Student: A phenylalanine stands out amid the glutamates at this helical site on the competence protein TfoX, from Bacteroidota. How does our nanobody meet it?

Target: MEELSKLPNIGKTLAEKLVLIGIENASQLRNTGTENVFIRLKTVDKDACINMLCAIEGAILGIRWHDLEKVRKEELKAFFRMTNIS

Starting nanobody: QVQLQESGGGLVQAGGSLRLSCTASGRTSILLTMGWFRQAPGKEREFVATVRLLFGTTDYADSVKGRFTISRDNAKNTVYLQMNSLKPEDTAVYYCAAGKRYSPSRPEYYNYWGQGTQVTVSS

Here is the predicted structure of the unmutated complex.
Amino acid sequence: MEELSKLPNIGKTLAEKLVLIGIENASQLRNTGTENVFIRLKTVDKDACINMLCAIEGAILGIRWHDLEKVRKEELKAFFRMTNIS
Amino acid sequence: QVQLQESGGGLVQAGGSLRLSCTASGRTSILLTMGWFRQAPGKEREFVATVRLLFGTTDYADSVKGRFTISRDNAKNTVYLQMNSLKPEDTAVYYCAAGKRYSPSRPEYYNYWGQGTQVTVSS
Repeated sequence: MEELSKLPNIGKTLAEKLVLIGIENASQLRNTGTENVFIRLKTVDKDACINMLCAIEGAILGIRWHDLEKVRKEELKAFFRMTNIS
Repeated sequence: QVQLQESGGGLVQAGGSLRLSCTASGRTSILLTMGWFRQAPGKEREFVATVRLLFGTTDYADSVKGRFTISRDNAKNTVYLQMNSLKPEDTAVYYCAAGKRYSPSRPEYYNYWGQGTQVTVSS
């Protein structure tokens, strides 16, 4: 939890949810990957939002989520919309 | 970890058809996307088609839309590329690619690559 909270974009609340789904450190976060982490996150947080998705990506890259490339943001938005299709 | 094996390439006359197959083995449960790229001699590798394994969503390069169809059989960890109305400009080595990220046309986000299969379309 402490290690996760030291990453950019990850505060206490998000760090606690990540630990709940079995992501305890930065290495596990990177190895699992943004989209797979978000899929797990939605199993315990039905209201997981696009901002959380972008925060996870930024944390893995070591940058603020505002600094994500436009193309990558659009890919994540498309992925987010797909995770809400049933 | 993940190995990709392509098959189905060959020589075909313009206007003909081919079906490529790519089977993934190993730790395939981590894969989110599979697709095809191609590279002609002296050119950069270009996106052809991709399928998202969770929901079946497909995407195609403009140059192949309407002629090529990507499909999947998740039980067999296999994707297929049906190539119809082939043209000489489709001649290339076709590479299967698979990734842990959602990136339809961005090759740098595909983690695993096959060795390639040659497709040659004669006029």

Tutor: That is the target's Phe79, counting sequentially along each chain, without antibody numbering. The binder's Tyr102, in CDR3, lies against it and against Glu35, Ala78 and Met82, while nearby arginines pair with target glutamates. All structures and outcomes here are model predictions, so experiments might show something different.

Student: Is the first trial, T57D+Y102A+Y109F, good or bad for binding?

Tutor: Bad, by prediction, with no reliable pose. Binder residues 57 and 109 only graze the target to begin with, so losing the Tyr102 ring is the likeliest cause, though it isn't tested alone.

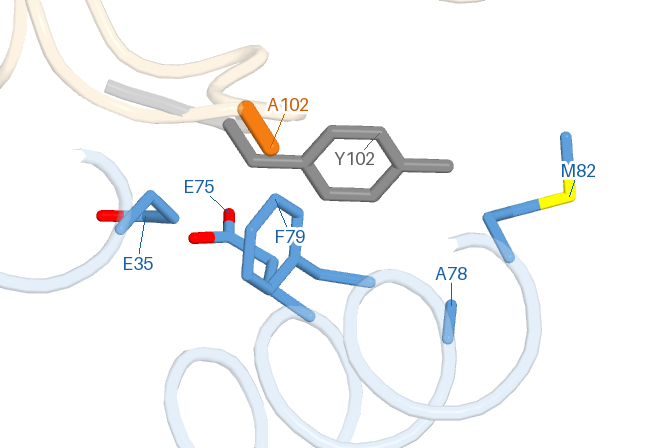
Y102A beside the target's Glu35, Ala78, Phe79 and Met82, with the old side chain gray, the new one orange and target residues blue. Only one of the repeated predictions is pictured each time, with dashes for its possible hydrogen bonds; the text follows the consensus of the predictions, so the two can differ.

Student: Is L32V+P104F a favourable change?

Tutor: It is predicted to be unfavourable, and the docking becomes uncertain. Valine may fall short of the target's Glu35 and Asn36, where Leu32 of CDR1 rests, or phenylalanine may disturb CDR3.

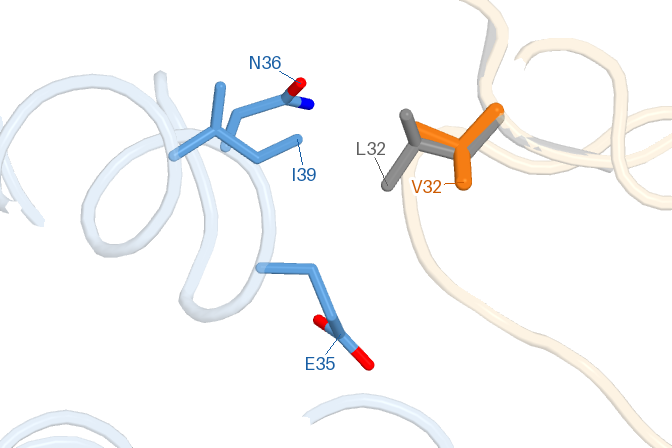
L32V laid onto the earlier pose, near the target's Glu35, Asn36 and Ile39.

Student: Is L32I+S103M+Y109R an upgrade?

Tutor: A predicted downgrade, again without a trustworthy pose. Methionine cannot supply the hydrogen bond from the binder's Ser103 to the target's Glu75, but any of the substitutions could contribute.

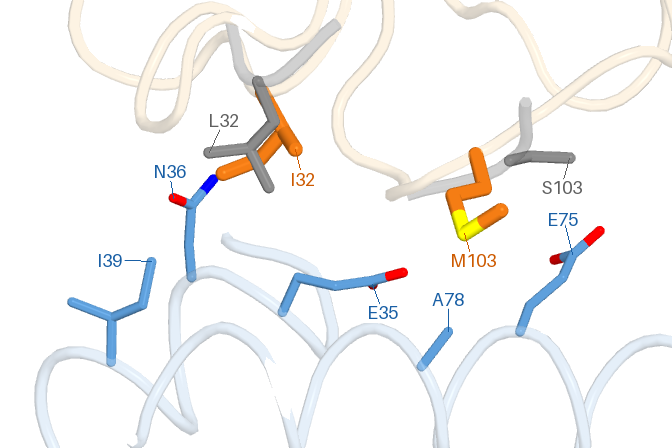
L32I and S103M with the target's Glu35, Asn36 and Glu75.

Student: Does F55Y+Y102G make a better or a worse binder?

Tutor: A worse one, as modelled, with no settled placement. Glycine removes the ring at 102, while Phe55 of CDR2, which lies on the target's Met82 and Thr83, acquires a polar hydroxyl. Either might weaken the nonpolar contact.

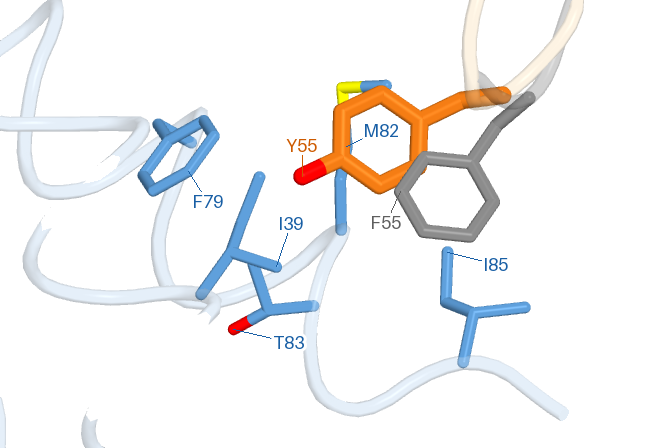
F55Y laid onto the earlier pose, near the target's Phe79, Met82 and Thr83.

Student: Is T57N+S103T+P104S harmful or helpful?

Tutor: Very helpful, in the prediction, so this becomes the working design. Thr103 keeps the hydrogen bond to the target's Glu75, and Asn57 and Ser104 remain marginal contacts. Elsewhere, Phe55 now reaches the target's Phe79, and Arg101 its Glu35. The loops may sit better, but no single substitution can claim the credit.

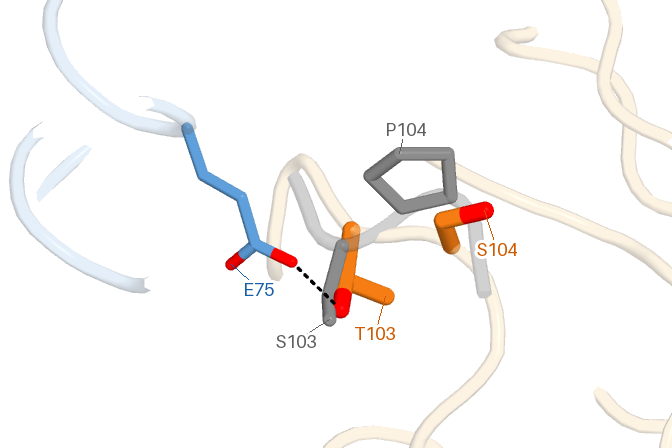
S103T and P104S beside the target's Glu75.

Student: Good or bad: R101D+Y102L+R106N?

Tutor: Very bad, computationally, leaving no dependable pose. The binder gives up its aromatic ring at 102 and the salt bridges from Arg101 to Glu35 and Glu57 and from Arg106 to Glu69 and Glu75. Aspartate also brings negative charge to an acidic surface.

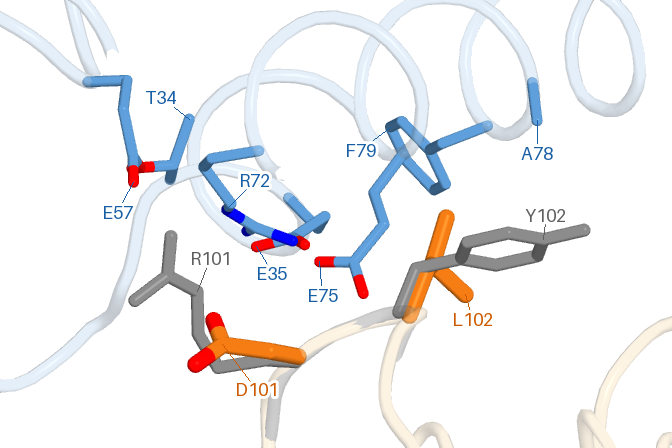
Y102L and R101D laid onto the earlier pose, near the target's Glu35, Glu57 and Phe79.

Student: Is L32I favourable by itself?

Tutor: It is predicted to be neutral, so leucine stays. Isoleucine keeps the contact with the target's Glu35 and adds Asn36, while the binder's Arg101 loses its Glu35 salt bridge. Similar size and hydrophobicity probably make the two interchangeable here.

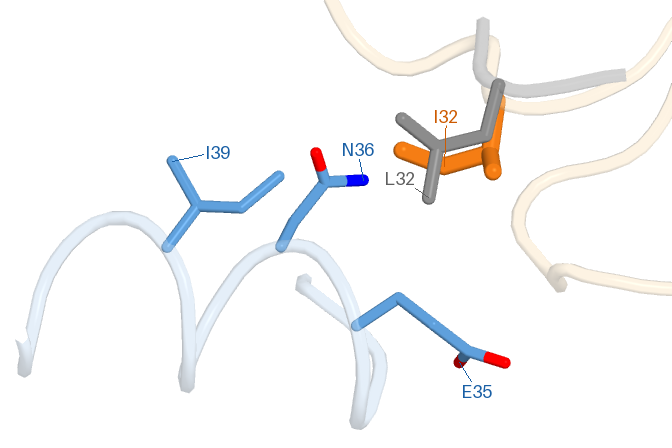
L32I against the target's Glu35, Asn36 and Ile39.

Student: Does F55G+K100R+R101Y upgrade the working design?

Tutor: No, the model makes it a downgrade. Arg100 preserves lysine's hydrogen bond to the backbone of the target's Asn31, but Tyr101 forms no salt bridges and Gly55 merely brushes Met82. The binder's Leu54 picks up Phe79 and Met82, apparently without making up for those losses.

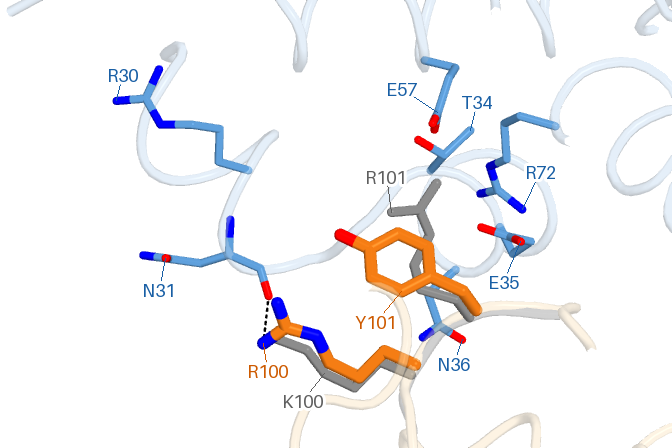
R101Y and K100R near the target's Asn31, Glu35 and Glu57.

Student: Better or worse with R101H+Y102H+T103R?

Tutor: Much worse by prediction, and no convincing pose emerges. Histidine is mostly uncharged at 101 and is smaller and more polar than tyrosine at 102. Arginine may be too bulky where Thr103 meets the target's Glu75.

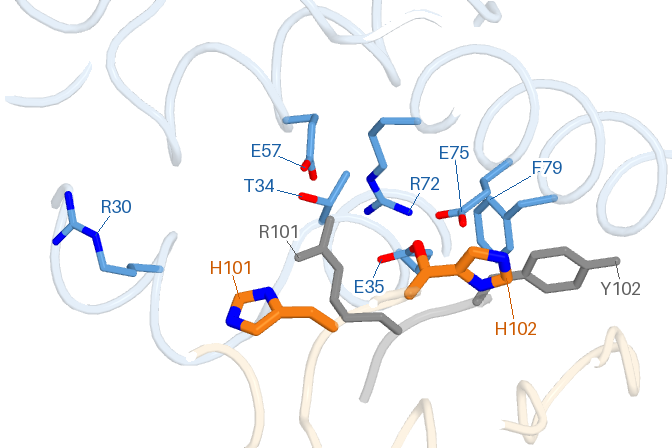
Y102H and R101H near the target's Glu35, Glu57 and Phe79.

Student: Does L32F+R101A+R106N harm or help?

Tutor: Neither, as computed, and the working design stands. Both arginines' salt bridges vanish, and Phe55 leaves the target's Phe79. However, Phe32 reaches that ring, and the binder gains hydrogen bonds from the Ser104 backbone to Glu75 and from Tyr109 to Glu57. These may compensate, so the arginines look dispensable in this combination.

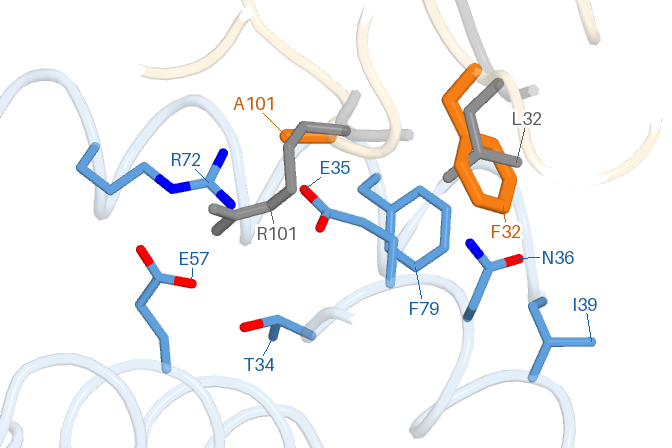
L32F and R101A near the target's Glu35, Asn36, Glu57 and Phe79.

Student: Is L32V+N57S+R106L good or bad?

Tutor: The prediction is very bad, with no credible docking. Leucine cannot pair with the target's Glu69 and Glu75 as Arg106 does. Since the previous trial tolerates losing that arginine, the shorter Val32 or the change at 57 may share the blame.

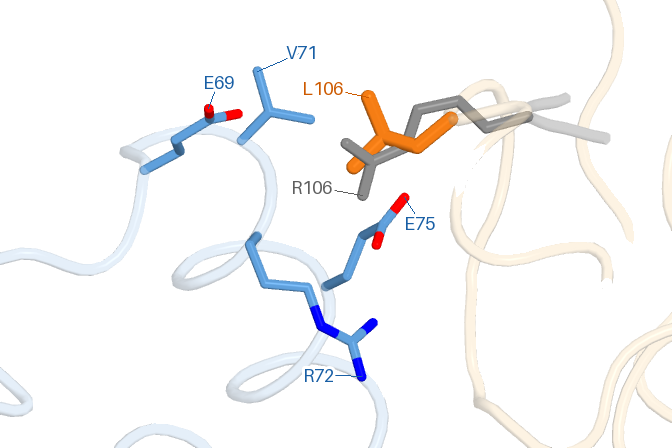
R106L near the target's Glu69, Val71 and Glu75.

Student: Would you call Y109E favourable?

Tutor: Yes, it is predicted to be favourable, and it joins the working design. The contacts don't explain why. Glu109 gives up tyrosine's packing on the target's Arg72 and sits near the like-charged Glu75. The binder's Arg101 trades Glu35 for packing on Arg72, and Tyr102 loses its backbone bond to Arg72.

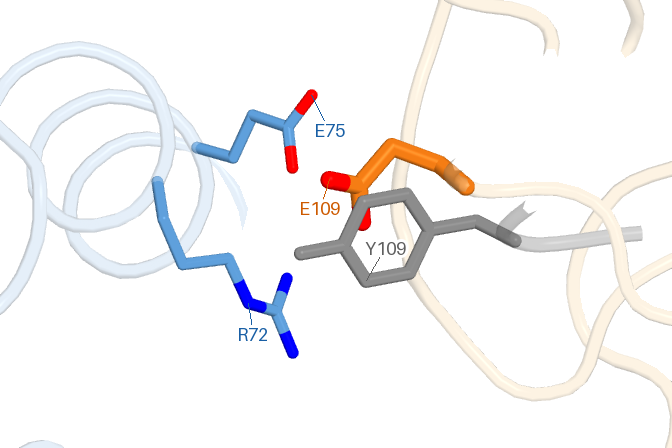
Y109E beside the target's Arg72 and Glu75.

Student: Is S105I an upgrade?

Tutor: No, a large predicted downgrade. Neither serine nor isoleucine makes lasting contact with the target, but the neighbouring Arg106 loses its salt bridge to the target's Glu75. A bulky, branched side chain may reshape the loop.

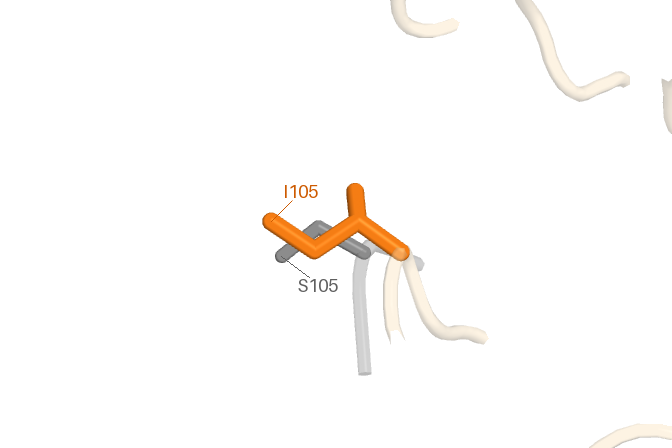
S105I, with no target residue close enough to draw.

Student: Does L32N+R106L give a better or a worse binder?

Tutor: Worse, in the model. Asn32 swaps packing on the target's Glu35 and Asn36 for a hydrogen bond to Asn36. Leu106 loses the Glu75 salt bridge and only skims Val71, and the binder's Lys100 lets go of Asn31. The new bond seems too little in return.

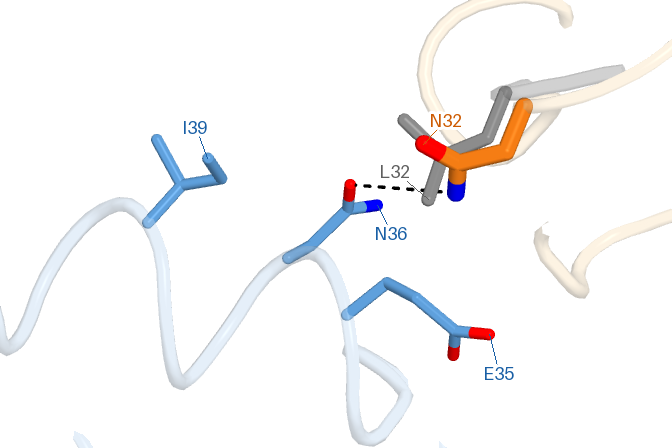
L32N near the target's Glu35, Asn36 and Ile39.

Student: Is I30L+E109Q harmful or helpful?

Tutor: Helpful, by prediction, and both substitutions enter the working design. Leu30 keeps the backbone hydrogen bond to the target's Asn36 and adds packing on Thr32 and Asn36. Gln109 removes the negative charge near the target's Glu75. Either could account for the gain.

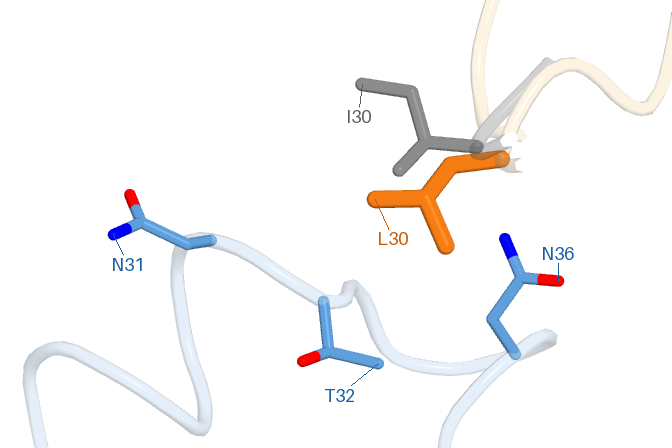
I30L beside the target's Asn31, Thr32 and Asn36.

Student: Good or bad for binding: L32M+F55H+Y102F?

Tutor: Bad, as predicted. Phe102 retains all of tyrosine's packing, and Met32 exchanges the target's Asn36 for Ile39 and Phe79. His55 keeps Met82 but loses Phe79 and Thr83, making it the main suspect, though the substitutions aren't separated.

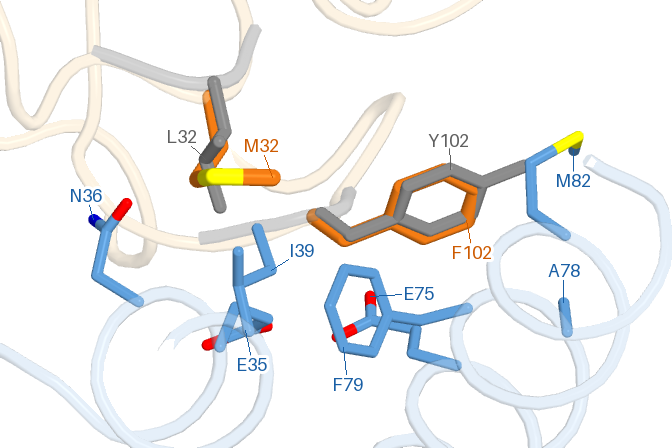
Y102F and L32M near the target's Glu35, Ile39, Phe79 and Met82.

Student: Which design comes out best overall?

Tutor: The one carrying I30L+T57N+S103T+P104S+Y109Q. It is predicted to bind far better than the start, with a confidently modelled interface.

Final nanobody: QVQLQESGGGLVQAGGSLRLSCTASGRTSLLLTMGWFRQAPGKEREFVATVRLLFGNTDYADSVKGRFTISRDNAKNTVYLQMNSLKPEDTAVYYCAAGKRYTSSRPEQYNYWGQGTQVTVSS

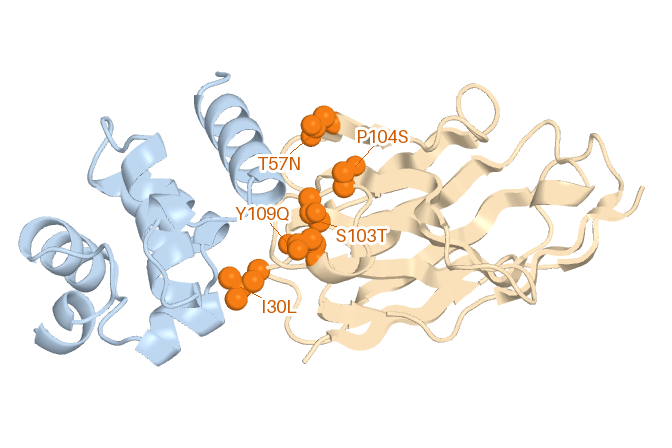
The final complex, with the target pale blue, the binder pale orange and side chains that differ from the start as orange spheres.

Student: So what does this target want from a binder?

Tutor: The predictions favor large aromatic rings at binder positions 55 and 102, covering the target's Phe79 and Met82. They favor leucine at 30 against Thr32 and Asn36, and a hydrophobic residue of about leucine's size at 32 against Glu35 and Asn36. Lys100 holds the backbone of the target's Asn31, and a small hydroxyl side chain at 103 suits Glu75. Arg101 and Arg106 complement Glu57, Glu69 and Glu75, although other contacts can apparently replace them. At 109, glutamate or glutamine appears preferable to tyrosine.

Avoid isoleucine at 105, even though it makes no steady contact. Be wary too of shrinking either ring or using valine at 32, remembering that those warnings rest on combined substitutions.